# Mutating a nanobody against a DUF2203 protein

The target is a DUF2203 domain-containing protein from Aquificota.

Target sequence: MKYFSLHEANSILPQIKLLVDEIKDKRDKLYNVIESYEEEIENQNDELEIMYLKTEITMMNDEINELIDIIESFGAYVKGLDPFLVDFPSEYNGEQIYLCWQEGEEQIEYWHKASEGFAGRKHISLLSEQTGKDKNRLTP

Starting nanobody, numbered sequentially along the chain: QLQLVESGGGLVQAGGSMRLSCAASRNINLMYLGWHRQAPGKQRELVAKISNGLAEYADSVKGRFTISRDNTKNTVYLQMNSLKVEDTAVYYCAAFDLLTGGDYWGQGTQVTVSS

Here is the predicted structure of the unmutated complex.
Amino acid sequence: MKYFSLHEANSILPQIKLLVDEIKDKRDKLYNVIESYEEEIENQNDELEIMYLKTEITMMNDEINELIDIIESFGAYVKGLDPFLVDFPSEYNGEQIYLCWQEGEEQIEYWHKASEGFAGRKHISLLSEQTGKDKNRLTP
Amino acid sequence: QLQLVESGGGLVQAGGSMRLSCAASRNINLMYLGWHRQAPGKQRELVAKISNGLAEYADSVKGRFTISRDNTKNTVYLQMNSLKVEDTAVYYCAAFDLLTGGDYWGQGTQVTVSS
């Protein structure tokens, strides 16, 4: 499992946002096709149209899944598609955490414990409280 | 709605192998899937989970259990090898729908490992 620093996660976030934008377009089209499929099923309509819509839903799910695979290839995890939630594995004081990005946020500003999920989000200022001495030792 | 139906449980000798299957009632491509278990008198615990291509395991089963998925059959599997008496539990299939946020559970299948 790759662990991100805040800087690393923010540095790839523009690429993540482009992928998220592409998935959002496909998601919106997928909602429309699902609605058409449910209408055809409810009205007991054309069996050929139902088969076509089912196939289309499967193809669109595969396309979205391929884009999710690309996001996961960076080492990040998609935790939801509406709204988009992306977690970046990280650590703080030897404990695994996730840096957490929600669509609409300009940069990563939140984190949560692995056990808590989005509901347990805390601001990143809590991660930087121990900086002085180690900074001086790392200055080239 | 999503329905999950587990199969493949039963009685097995320690050191043996068993494969659990979980059939989903619809497309699982945009779902995270997993197996949990509950031993008598214990809380339900995560055994394994799988995203698109990344699998994670509880420490107690690493190297012995393998989770896999077949999206064309809407099915998730748990291959259990080198079974121990402490693996005795009800095993539950679980799914998390990334699109809706929905959380779904099967009814469970009993696995009993005899010494």

All structures and binding effects here are computed estimates that experiments would have to confirm.

## CDR1 and CDR2 along the target helix

The first mutant modeled was L30M/N52M, and it appeared to impair predicted binding relative to the starting nanobody. The binder's L30, in CDR1, had rested against target N61, I64, N65 and L81, while its N52, in CDR2, had hydrogen-bonded to target N65 and D69. With two methionines, the nanobody could not be placed reliably. Either mutation could have been responsible, and the starting sequence remained the working design.

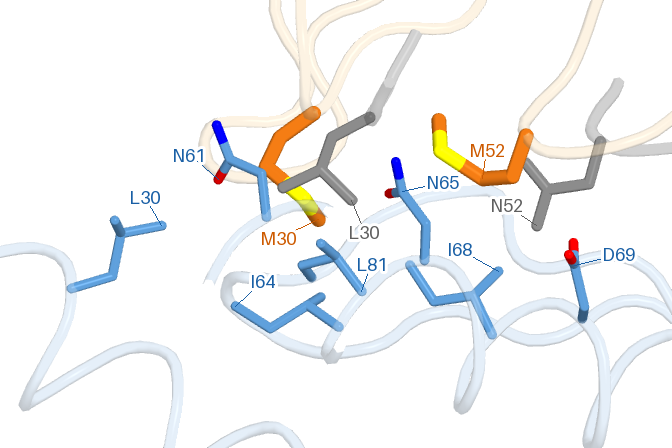
L30M/N52M near target N61, I64, N65, D69 and L81, with old side chains in gray, new ones in orange and target residues in blue. These views use one predicted model apiece and draw its polar contacts as dashes; only those that persist from model to model count as bonds in the text.

The S51G mutant was predicted to be a worse binder than the working design. The binder's S51 had hydrogen-bonded to target E72, and the glycine version had no dependable binding mode. Losing the hydroxyl or loosening CDR2 may have been costly in this sequence, so serine stayed.

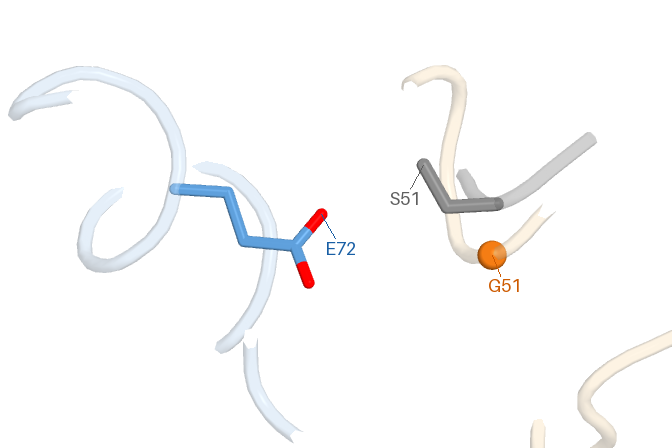
S51G beside target E72.

The N29Q mutant's computed affinity was seemingly higher than that of the working design. The binder's N29 had lain against target N61 and hydrogen-bonded to D62. Glutamine, one carbon longer, kept both contacts and reached target T58, touching it and bonding to its backbone. Its own backbone also bonded to target N65, although binder N52 lost its bond to that residue. The added contacts may explain the gain, and N29Q was carried forward.

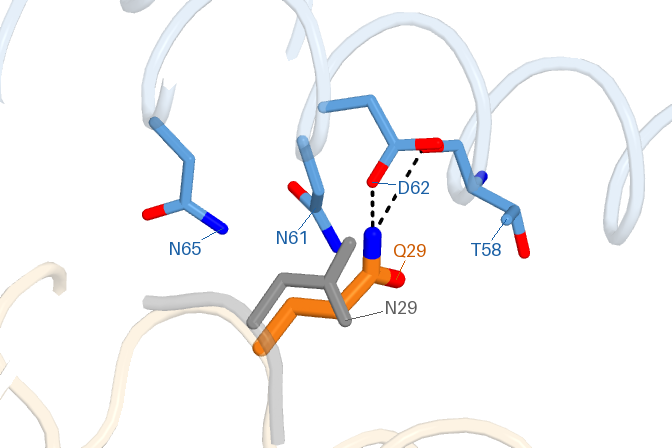
N29Q with target T58, N61, D62 and N65.

With Q29F/Y32T, predicted engagement with the target likely faded sharply. Phenylalanine could not offer the side-chain hydrogen bonds of binder Q29. Threonine was probably too short to replace binder Y32, which had touched target V78 and bonded to its backbone. No credible complex emerged to separate these effects, and both mutations were dropped.

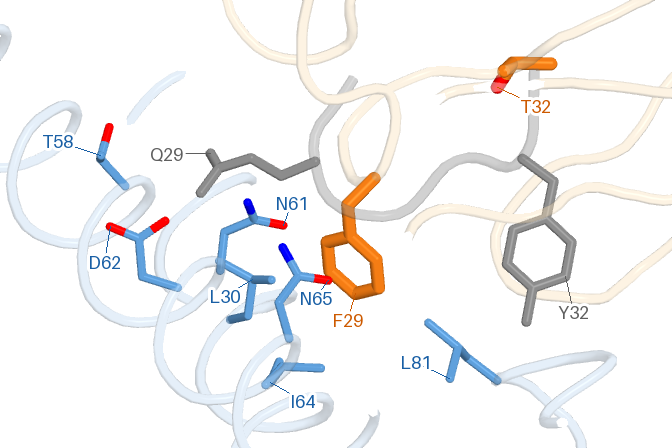
Q29F/Y32T with target residues including T58, N61, D62 and N65.

## The three loops around the target's helices and strand

For predicted binding, F96I was strongly detrimental. The binder's F96, in CDR3, had only grazed target K79, yet the isoleucine mutant had no well-defined position on the target. So faint a contact did not explain the loss. The working design kept F96.

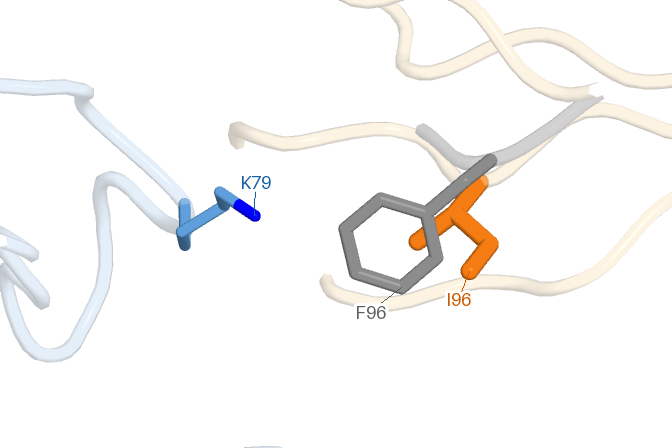
F96I beside target K79.

Modeled next was Q29T, which appeared to enhance predicted binding. The binder's Q29 had hydrogen-bonded to target T58, D62 and N65, whereas threonine simply nestled against N61 and N65. Meanwhile, binder L30 gained contact with target N65, and binder N52 recovered its hydrogen bond there. A compact side chain may have let these neighbors settle better, outweighing the bonds it gave up. T29 entered the working design.

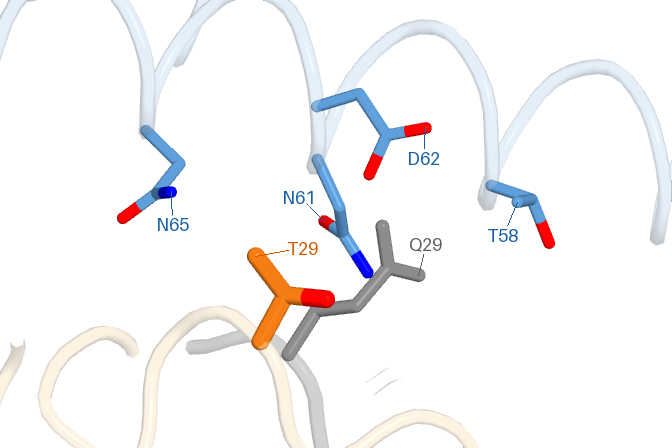
Q29T with target T58, N61, D62 and N65.

The G53S mutant was computed to be a better binder than the working design. The binder's G53 had made no lasting contact, but serine hydrogen-bonded to target E72 through both its side chain and its backbone. A carboxylate can accept several hydrogen bonds, so a small donor probably suited this spot. The mutation was kept, although binder L99 lost a backbone bond to target Y31.

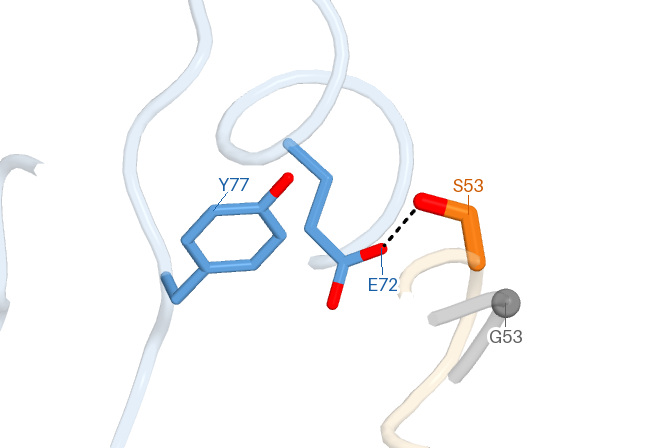
G53S with target E72 and Y77.

The L99D mutant's predicted affinity seemed far lower than the working design's. The binder's L99, in CDR3, had leaned on target R27, Y31 and L81, and aspartate left the complex unresolved. Although arginine can pair with an acid, this patch probably rewarded nonpolar contact and penalized burying a charge. Leucine was retained.

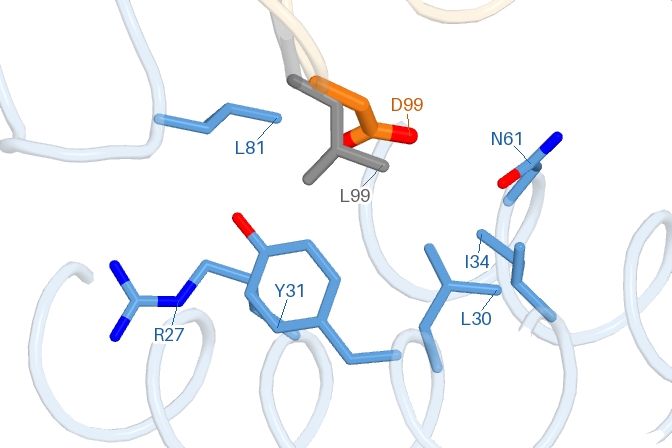
L99D laid onto the earlier design's pose, near target R27, Y31 and L81.

## CDR2 at the acidic patch, with CDR3 alongside

The N52R mutant's modeled engagement likely fell steeply. The binder's N52 had hydrogen-bonded to target N65 and D69, and through its backbone to E72. Arginine gave no trustworthy arrangement despite its complementary charge, perhaps because it was too long for a site that fitted a short amide. N52 stayed.

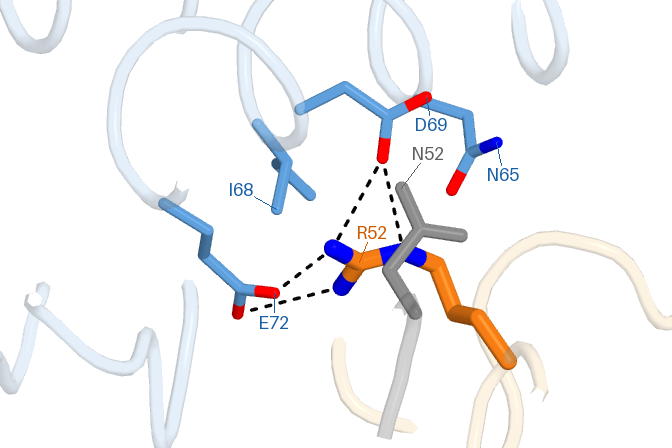
N52R with target N65, I68, D69 and E72.

S51D was highly detrimental to computed binding. The hydroxyl of binder S51 had bonded to target E72, and with aspartate no reliable complex was found. Replacing a hydrogen-bond donor with a negative charge probably repelled the glutamate. The mutant was set aside.

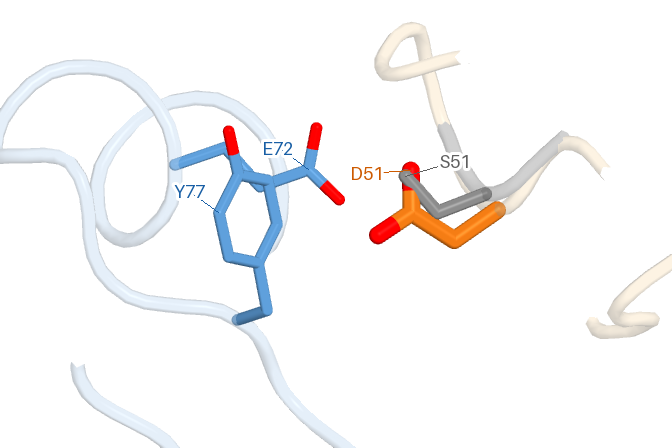
S51D laid onto the earlier design's pose, near target E72 and Y77.

When N52Y/L98I was modeled, it appeared to impair predicted binding severely. Tyrosine replaced the amide that binder N52 had presented to target N65 and D69. The binder's L98 had sat against target K79 and L81, making a backbone-to-backbone hydrogen bond with L81, which isoleucine's branch near the main chain might have disturbed. The mutant's placement was uncertain, so neither mutation could be singled out, and neither was kept.

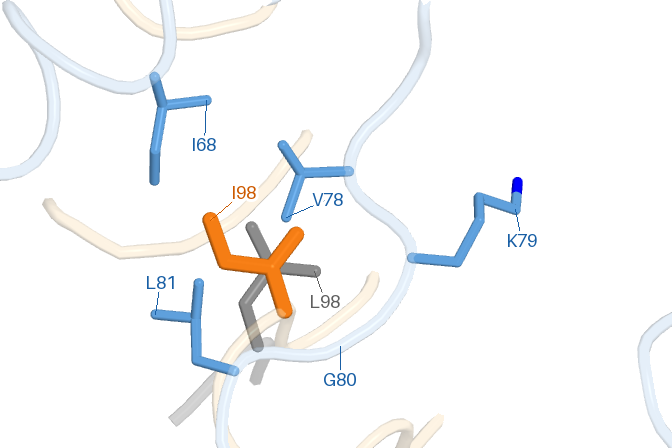
L98I with target residues including V78, K79, G80 and L81.

The S51G/F96I mutant was predicted to bind better than the working design. Binder position 51 went from hydrogen-bonding with target E72 to merely brushing it, and position 96 lost its faint contact with target K79. Elsewhere, binder S53 gained a bond to target D69, and binder N52 settled against target N65. Binder Y32 gave up its bond to the target's V78 backbone and met Y77.

Each mutation had fared worse alone, but in earlier sequences lacking T29 and S53. Possibly S53 now held target E72, making the S51 hydroxyl dispensable, or the two mutations suited each other. Both were carried forward, with neither credited separately.

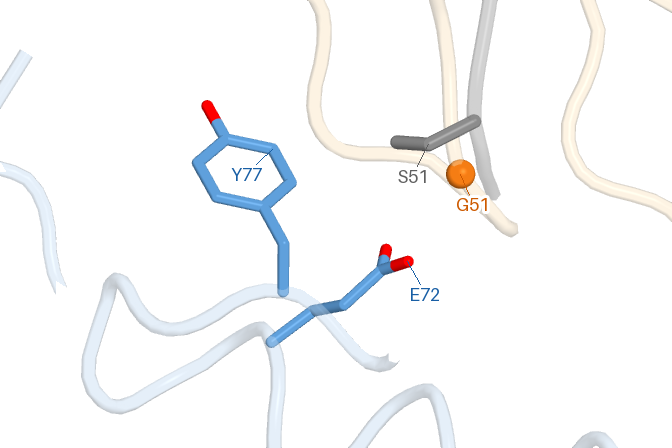
S51G with target E72 and Y77.

## The nonpolar patch and the strand beside it

The L30F mutant's computed affinity was apparently lower than the working design's. The binder's L30 had contacted target N61, I64 and N65. Phenylalanine kept N61 and I64 and reached the target's own L30, I68 and L81, but it left N65, and binder N52 also lost its bond there. The ring may have gained nonpolar contact at the expense of the polar fit nearby. Leucine stayed.

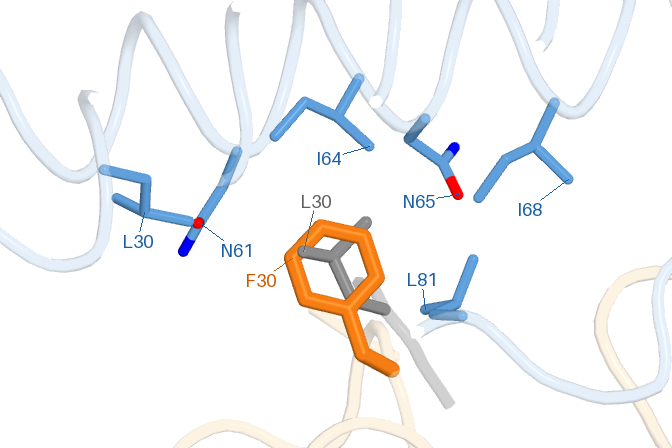
Binder L30F among target L30, N61, I64, N65, I68 and L81.

With L54R/L99F, predicted engagement likely weakened greatly. The binder's L54 had lain across target E72, G75 and Y77, with a backbone bond to E72, while its L99 had covered target R27, Y31 and L81. The mutant yielded no convincing complex. Added charge at 54 or bulk at 99 could have been the cause, and both leucines were retained.

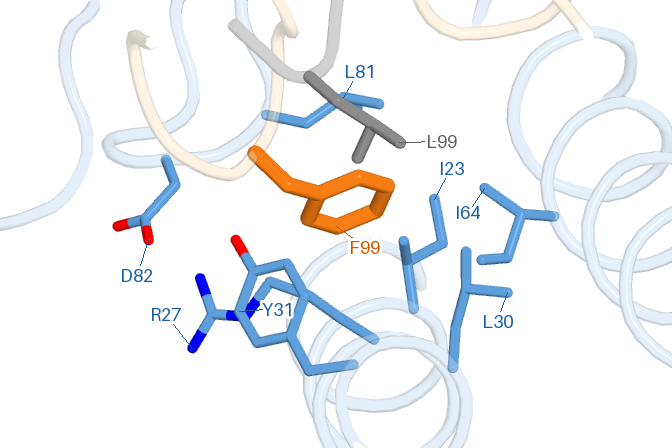
L99F with target residues including R27, Y31 and L81.

For predicted binding, K49Y was beneficial. The binder's K49 had placed a positive charge near target K79. Tyrosine made no persistent contact itself, but binder E56 formed a salt bridge with K79 while ceasing to press against target M1 and Y98. The gain probably came from removing repulsion and freeing that charge pair to form. K49Y was kept.

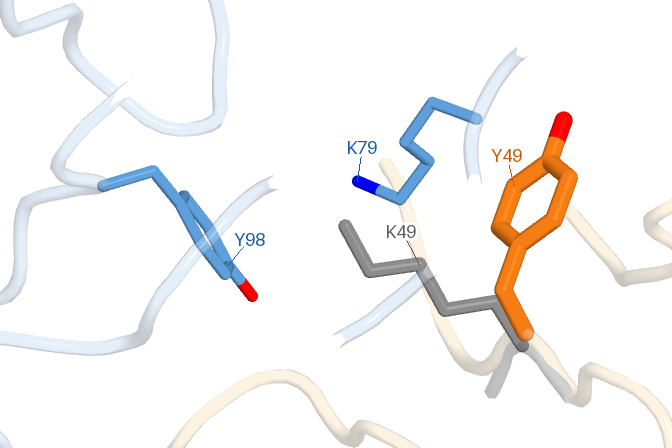
K49Y with target K79 and Y98.

## The whole interface

The best design carried N29T/K49Y/S51G/G53S/F96I. It was predicted to bind far better than the starting nanobody, and its interface was modeled with confidence.

Final sequence: QLQLVESGGGLVQAGGSMRLSCAASRNITLMYLGWHRQAPGKQRELVAYIGNSLAEYADSVKGRFTISRDNTKNTVYLQMNSLKVEDTAVYYCAAIDLLTGGDYWGQGTQVTVSS

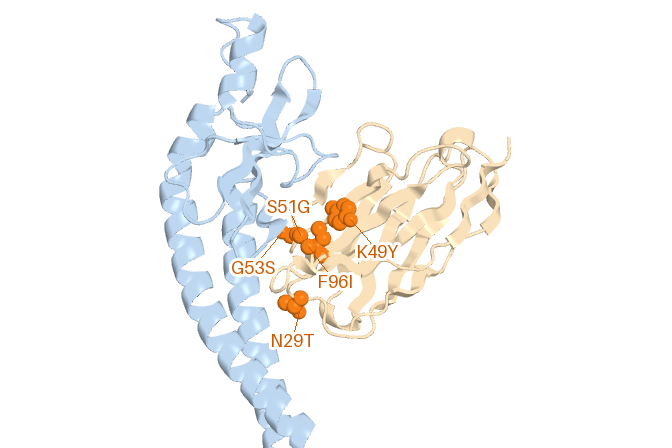
The final complex, with the target in pale blue, the binder in pale orange and side chains that differ from the start as orange spheres.

The predictions favored compact residues along the target's N61 to E72 helix: threonine at binder position 29, leucine at 30, and the small hydrogen-bonding N52 and S53 facing target D69 and E72. Along the target's Y77 to K79 strand, they favored the ring of binder Y32, a nonpolar L54, a backbone bond from A55 and an acidic E56, with position 49 uncharged. In CDR3, they favored leucines at 98 and 99 around target L81.

They disfavored a positive charge at binder position 49, acids at 51 or 99, and bulkier side chains at 30 or 52. Glycine at 51 and isoleucine at 96 were favored only as a pair, in a design that already held T29 and S53.